Engineer: The target is a DUF721 domain-containing protein from Ignavibacteria: MAASRRARSNPKQIGNVLEKLFRDLGLNRRLKQYDVLTQWGEIVGETLARVSEAERIDNGILFVRVKSSAWRNELALRKREIIKKICSRTPRGTIKDIRFQ

The starting binder is a nanobody, numbered sequentially rather than by an antibody scheme: QVQLQESGGGLVQAGGSLRLSCAASGHIFSIFSIGWFRQAPGKEREFVGAIILIVDSTSYADSVKDRFTISRDNAKNTVYLEMNNLKPEDTAVYYCAADVRISTRPGRPENYDYWGQGTQVTVSS

Computed backbone of the complex, before any changes:
């Protein structure tokens, strides 16, 4: 690791204190996004969890794989409800949208 | 951009140990997880194990469970694969890979955006 000449071991970064703060905020956001993925079954319930899988979040968009086009249509009709549920249990900005694929 | 560099490969006798290193540089804050994969000649690339950095959670393929351990050194931006009780079937090129999106299945190579060049591990009987 390279430390700046103006930083020390543990205050190694006074300008880096602001950098650490942004880092920690970004890490918390990523952690909450990961929680959405692992909690997908709780969010949508067992029936929908059996036919869908939350695969990843990329740039705030949650990508969900769905077994059939019939189930994809069903989930699409419930998108606003699902987003409301996610928003009620996560900080603002955790996800922007869901894409069913 | 993220760059990954593996090191620590080599020739070792069966029953021996090696520790591989995966040094990360570039936009390292974007890395969500580091995965280890291996590929023997004529075989498909195989998942070995992975670490999700923000929760320090590790997972392993069944074939290496209890013999391999993933750890990290944040000061060096390096993830390690400690391989113990090596067997000839562990002979392969070992790759580390970085997932910069947030994905649920660490065993899927397509979930990893950046790959190292690989390091050869050869286990002789």
């Amino acid at each position: 690791m390279a430390a700046s000449r103006r930083a020390r071991s543990n205050p190694k970064q006074i300008g880096n204190v602001l950098e650490k703060l942004f880092r920690d905020l970004g890490l918390n956001r990523r952690l909450k996004q990961y929680d959405v993925l692992t909690q997908w079954g709780e969010i949508v319930g067992e029936t929908l969890a059996r036919v869908s899988e939350a695969e990843r979040i990329d740039n705030g968009i949650l990508f969900v794989r769905v077994k059939s086009s019939a189930w994809r249509n069903e989930l699409a009709l419930r998108k606003r409800e699902i987003i409301k549920k996610i928003c009620s249990r996560t900080p603002r900005g955790t996800i922007k949208d869901i894409r069913f694929q | 951009q993220v760059q990954l560099q593996e090191s620590g490969g080599g020739l070792v006798q069966a029953g021996g140990s090696l520790r591989l290193s995966c040094a990360a540089s570039g936009h390292i804050f974007s890395i969500f997880s580091i995965g280890w994969f291996r590929q023997a000649p004529g075989k498909e690339r195989e998942f070995v194990g992975a670490i999700i950095l923000i929760v320090d959670s590790t997972s392993y393929a069944d074939s290496v469970k209890d013999r391999f351990t993933i750890s990290r050194d944040n000061a060096k931006n390096t993830v390690y694969l400690e391989m113990n009780n090596l067997k000839p079937e562990d002979t392969a090129v070992y790759y580390c890979a970085a997932d910069v999106r947030i994905s649920t299945r660490p065993g899927r190579p397509e979930n990893y955006d950046y790959w190292g060049q690989g390091t050869q591990v050869t286990v002789s009987s």

Where does it sit?

Analyst: Across a helical stretch of the target, Arg23 to Thr38, and the strand from Glu53 to Asp58. The nanobody's CDR1 and CDR2 cover the helical part, while CDR3 reaches both and hydrogen-bonds along the strand. All structures and binding effects here come from prediction, not from laboratory measurement.

Engineer: Each step is compared with the parent, the best design so far. Does S30A+I102S+R105F do anything to binding?

Analyst: Yes, it is predicted to weaken it, and no reliable pose emerges. In CDR3, Ile102 lies against target Arg30, Gln33, Tyr34 and Leu37, and Arg105 pairs with target Glu53. Serine offers little hydrophobic surface and phenylalanine no charge, so either could cost more than alanine at 30, whose contact runs through backbone.

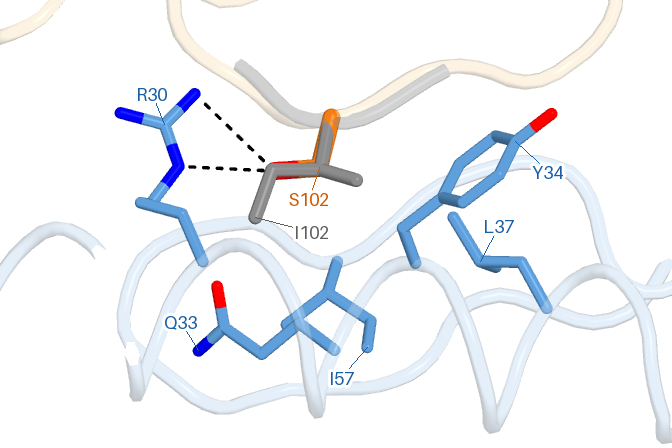
I102S beside target Arg30, Gln33, Tyr34 and Leu37, with the old side chain gray, the new one orange and target residues blue. Here and below, any dashes link polar atoms that lie close in one sampled model; only those that persist from model to model count as bonds in the text.

Engineer: Rank I52L+I54L against the parent.

Analyst: They look equivalent in the prediction, so the parent stays. Both CDR2 leucines keep the isoleucines' partners: target Tyr34 for position 52, and target Leu27, Arg30 and Leu31 for 54. This largely hydrophobic patch seems to accept a different shape of the same size.

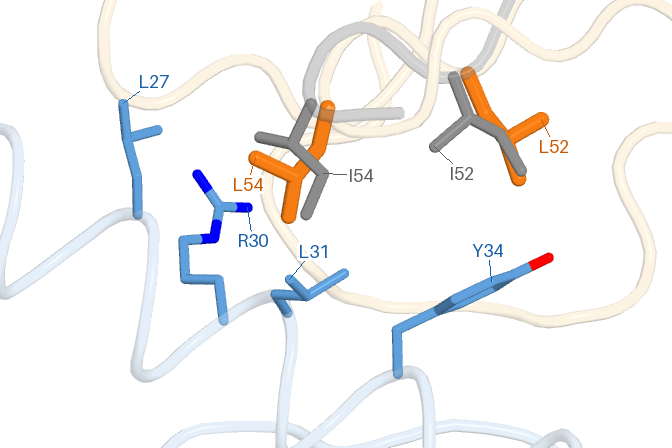
I52L and I54L with target Leu27, Arg30, Leu31 and Tyr34.

Engineer: Does F32Y+I54V loosen or tighten the grip?

Analyst: Loosens it, by prediction, leaving the placement uncertain. Tyrosine adds a hydroxyl to the CDR1 ring resting on target Tyr34, while valine may be too short to cover target Leu27 and Leu31. This step cannot separate the two.

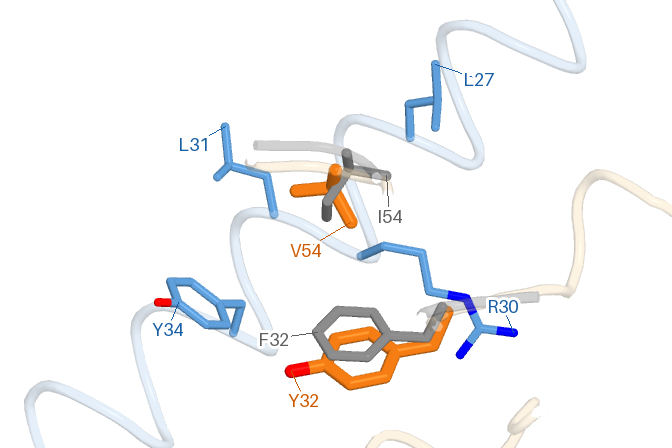
F32Y and I54V near target Leu27, Arg30, Leu31 and Tyr34.

Engineer: Is F32I+I54V+S103N likely to strengthen binding?

Analyst: No, the model makes it much weaker, without a dependable pose. Position 54 is shortened again, and position 32 now loses its ring, plausibly thinning the packing on the target's helical face twice over. Ser103 in CDR3 only grazes the target, so asparagine's part is unclear.

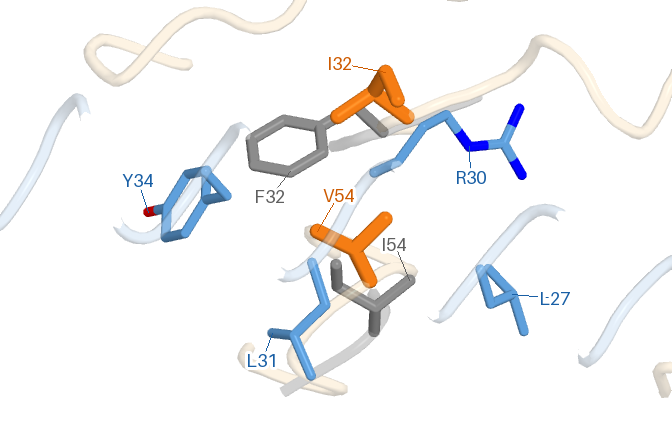
F32I and I54V near target Leu27, Arg30, Leu31 and Tyr34.

Engineer: Does R101Y+I102Y weaken or strengthen binding?

Analyst: It weakens predicted binding sharply, and the model cannot place the binder firmly. Arg101 lies against target Asp58, and Ile102 makes a backbone hydrogen bond with target Ile57. Adjacent large rings may not fit where CDR3 approaches the strand so closely.

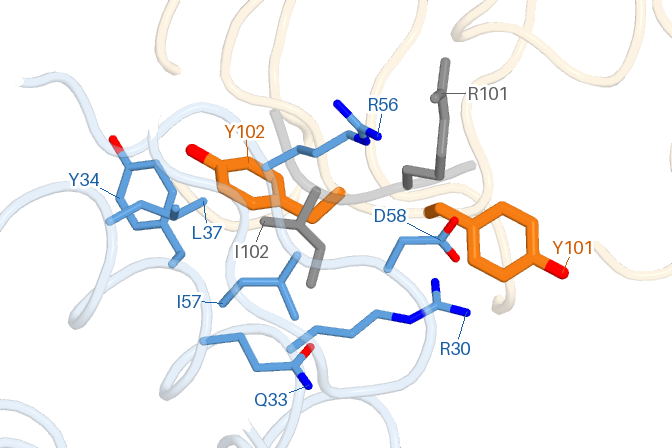
R101Y and I102Y amid target Gln33, Tyr34, Arg56, Ile57 and Asp58.

Engineer: Does F29K+S30F+F32I change binding at all?

Analyst: Yes, computed binding falls, and the pose is unresolved. In CDR1, Phe29 leans on target Arg23, so lysine could bring charge repulsion. Phenylalanine also adds bulk where Ser30's backbone bonds to target Arg30, and the ring at 32 is gone again. Any of these might contribute.

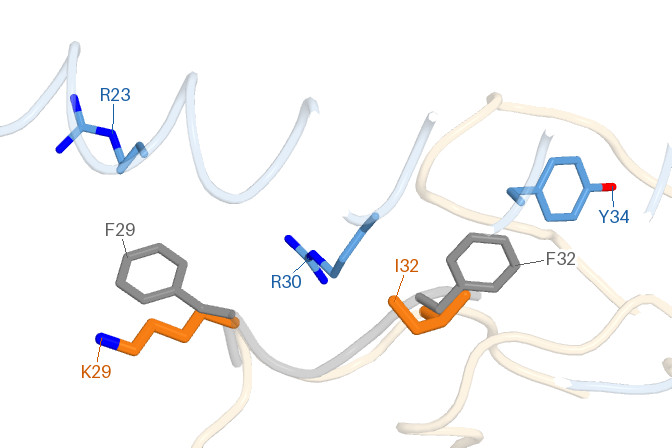
F29K and F32I with target Arg23, Arg30 and Tyr34.

Engineer: Which binds more strongly, I102R+R105T or the parent?

Analyst: The parent, by a wide predicted margin, and the variant has no trustworthy pose. Arginine puts a long, charged side chain into Ile102's snug site near target Arg30, while threonine gives up the salt bridge to target Glu53. Both look costly.

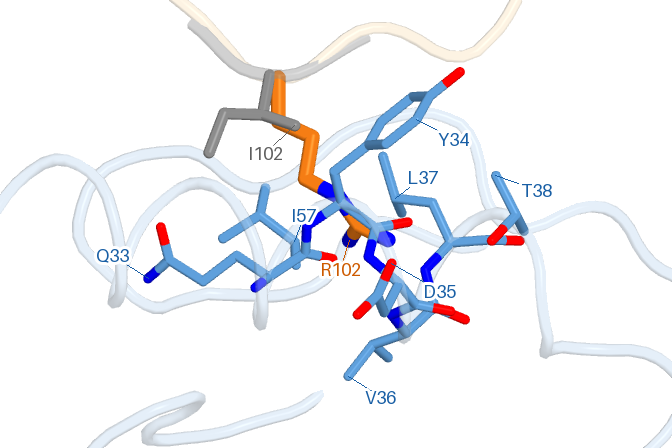
I102R laid onto the earlier design's pose, near target Gln33, Tyr34, Leu37 and Ile57.

Engineer: What does F29Y+S30G+R101M do to the grip?

Analyst: It is expected to weaken it, with no settled pose to inspect. Tyrosine keeps a ring at 29, glycine may loosen the backbone that bonds to target Arg30, and methionine removes a positive charge between target Arg56 and Asp58. The contacts single out no cause.

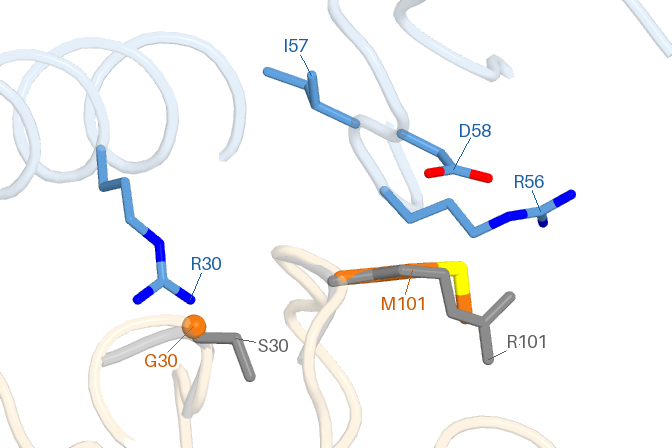
R101M and S30G with target Arg30, Arg56, Ile57 and Asp58.

Engineer: Is R101Y+I102W likely to bind more tightly?

Analyst: No, it is modelled as far weaker, again without a clear placement. Tryptophan is larger still than tyrosine at 102, which fits the idea of crowding between the target's helix and strand. Both aromatic variants also carry Tyr101, though, so the blame stays shared.

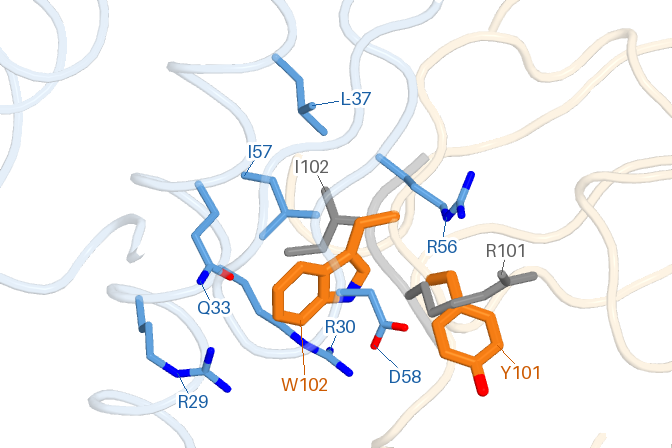
R101Y and I102W among target Arg30, Gln33, Leu37, Arg56 and Asp58.

Engineer: Does F32Y+R101K strengthen or weaken binding?

Analyst: Neither; predicted binding is steady, and the parent remains the starting design. Tyr32 still rests on target Tyr34, and Lys101 lies along target Arg56 and Asp58. Binder Ile54 and Val55 gain contact with that tyrosine as Ile102 loses it. Since Tyr32 is tolerated here, valine becomes the likelier problem in F32Y+I54V.

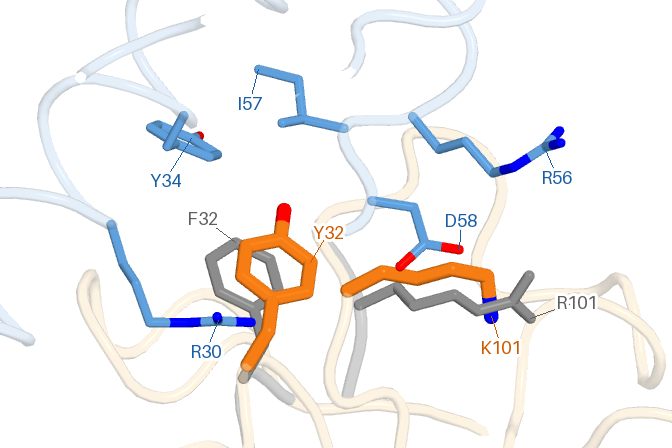
F32Y and R101K with target Tyr34, Arg56 and Asp58.

Engineer: Does S30E+S103K do anything to binding?

Analyst: Not really; it is computed as neutral and is not kept. Glu30 retains the bond to target Arg30, as a backbone contact allows, but forms no salt bridge. Lys103 reaches target Arg56, while binder Thr104 loses one hydrogen bond to target Glu55's backbone, perhaps offsetting any gain.

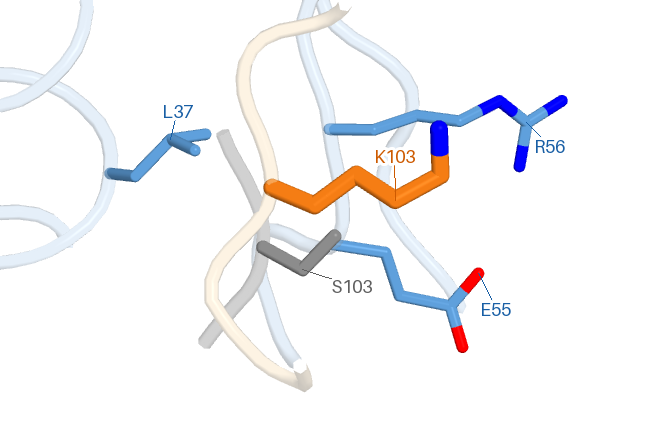
S103K beside target Leu37, Glu55 and Arg56.

Engineer: Rank I102P+T104L against the parent.

Analyst: The variant appears stronger in the prediction and becomes the parent. Pro102 covers less than isoleucine, mainly target Gln33, but keeps the backbone bond with target Ile57. Leu104 trades threonine's side-chain hydrogen bonds for packing on target Tyr34, Leu37 and Thr38. Nearby, binder Arg101 gains a salt bridge to target Asp58, and Ser103 bonds to target Glu55's backbone. Proline may hold CDR3 in a shape suited to the strand, though leucine could also contribute.

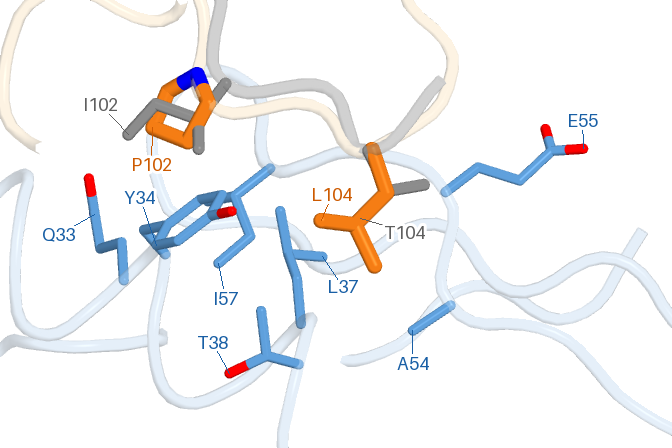
I102P and T104L with target Gln33, Tyr34, Leu37, Thr38, Glu55 and Ile57.

Engineer: Does G26S+I54W weaken or strengthen the grip?

Analyst: Weakens it greatly, in the model. Trp54 touches target Arg30 but loses Leu27 and Leu31, the binder shifts, and its Ser30 no longer bonds to target Arg30. Position 26 in CDR1 has no steady contact either way, so an oversized tryptophan is the likelier cause.

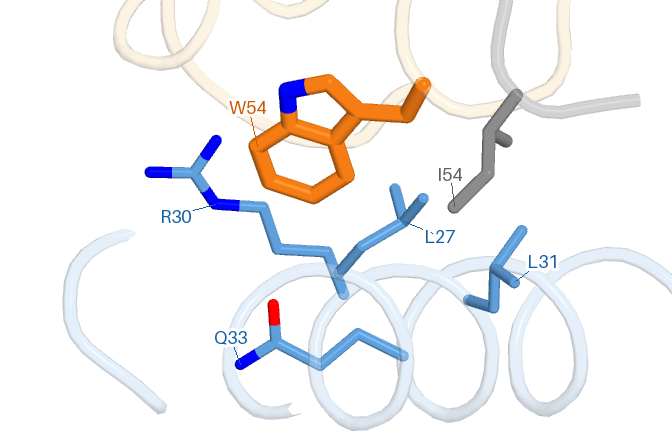
I54W against target Leu27, Arg30, Leu31 and Gln33.

Engineer: Is R101Q+L104T likely to strengthen binding?

Analyst: Yes, the prediction favors it, and it is the new parent. Gln101 gives up the salt bridge to target Asp58 but packs on both Asp58 and Arg56, probably easing repulsion from that arginine. Thr104 covers less helix than leucine but restores hydrogen bonds to the backbone of target Ala54 and Glu55. Binder Asn111 also gains a backbone bond to target Arg56. Neither substitution is isolated, but leucine is evidently dispensable.

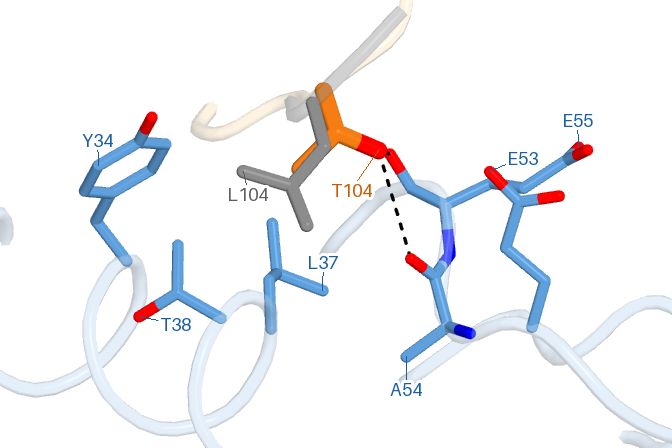
L104T with target Tyr34, Leu37, Thr38, Ala54 and Glu55.

Engineer: Does F29D+S33A weaken or strengthen binding?

Analyst: It weakens predicted binding, so the parent stands. Phe29 has no steady contact in this parent, whereas Asp29 touches target Arg23, without a salt bridge, and bonds through backbone to target Arg30. Position 33 in CDR1 stays off the target, yet binder Asn111 loses its bond to target Arg56. These contacts do not clearly explain the drop.

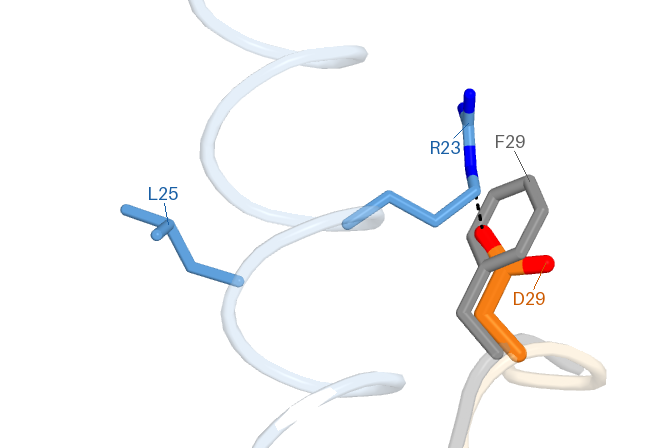
F29D near target Arg23 and Leu25.

Engineer: Does F29W+V100L+P102L affect binding at all?

Analyst: Yes, computed binding drops steeply, and no convincing pose remains. All three side chains grow. Val100's backbone bonds to target Arg30 and Pro102's to target Ile57, so added bulk and the loss of proline's rigidity could unseat this part of CDR3. Tryptophan's share is unknown.

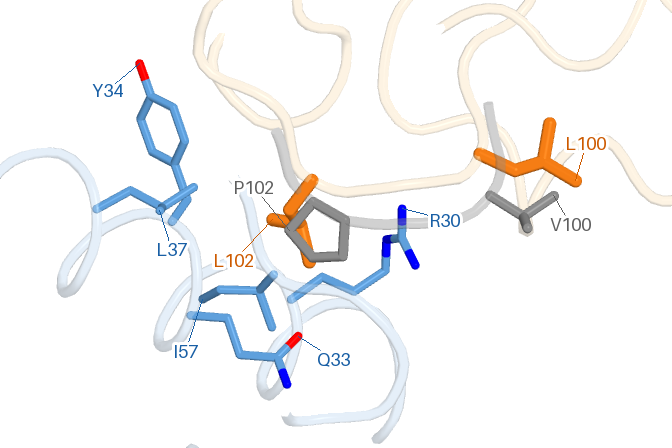
V100L and P102L with target Arg30, Gln33, Tyr34, Leu37 and Ile57.

Engineer: Which ranks higher, Q101R+R108K+D113N or the parent?

Analyst: The parent is predicted to bind more strongly. Arg101 regains the salt bridge to target Asp58 but again sits beside target Arg56, which loses its salt bridge with binder Asp99 and its contacts with Asn111. Lys108 lacks arginine's salt bridge to target Glu55, and position 113 makes no steady contact. CDR3 seems to lose more than it recovers.

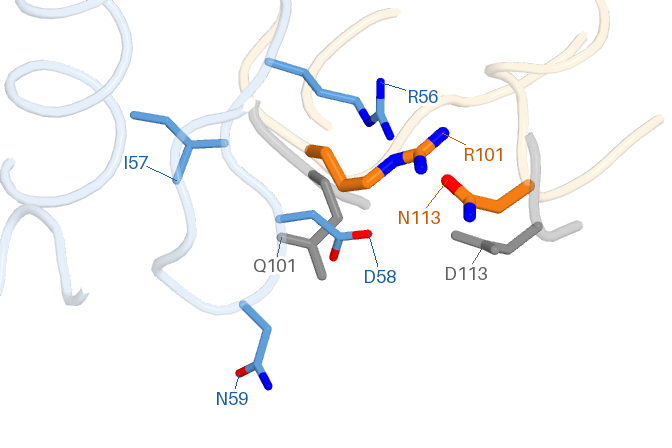
Q101R and D113N with target Arg56, Ile57, Asp58 and Asn59.

Engineer: Does F29D+S57K+G107D loosen or tighten the grip?

Analyst: Tightens it, according to the model, and all three carry forward. Asp29 again bonds through backbone to target Arg30, and this time forms a salt bridge with target Arg23. Lys57 in CDR2 only brushes target Tyr34, and Asp107 in CDR3 has no steady contact. The salt bridge is a plausible contributor, but F29D fares worse alongside S33A, so its benefit may depend on the accompanying substitutions.

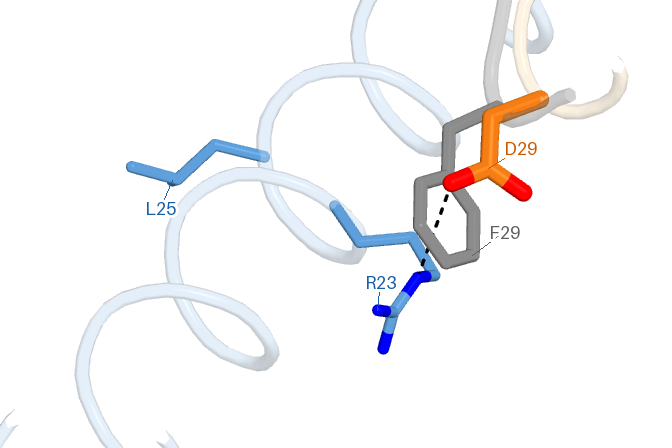
F29D beside target Arg23 and Leu25.

Engineer: Which design is best overall?

Analyst: That one, carrying F29D+S57K+R101Q+I102P+G107D relative to the start. It is predicted to bind far better than the starting nanobody, with a confidently modelled interface.

Its sequence is: QVQLQESGGGLVQAGGSLRLSCAASGHIDSIFSIGWFRQAPGKEREFVGAIILIVDKTSYADSVKDRFTISRDNAKNTVYLEMNNLKPEDTAVYYCAADVQPSTRPDRPENYDYWGQGTQVTVSS

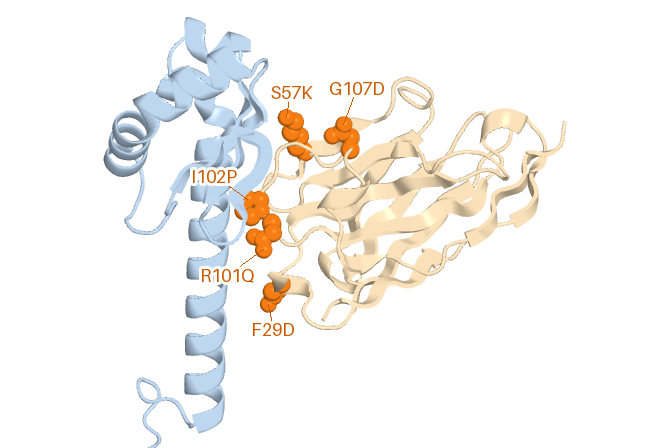
The whole final complex, target pale blue and binder pale orange, with side chains that differ from the start as orange spheres.

Engineer: What does this target want from a binder?

Analyst: The predictions favor a CDR3 lying closely along the target strand: compact, rigid proline at 102 bonding through backbone with target Ile57, and Ser103 and Thr104 hydrogen-bonding to the backbone around target Glu55. They favor neutral glutamine at 101 and acidic Asp99 beside target Arg56, with Arg105 and Arg108 pairing with target Glu55.

On the helical face, they favor isoleucine or leucine at 52 and 54, against target Tyr34 and the Leu27 and Leu31 patch respectively, and an aromatic ring at 32 on target Tyr34. The binder's backbone at 29, 30 and 100 holds target Arg30, and aspartate at 29 can pair with target Arg23.

With the caution that every step combines substitutions, the predictions argue against valine or tryptophan at 54, losing the ring at 32, aromatic pairs at 101 and 102, serine, leucine or arginine at 102, and removing the arginines at 105 and 108.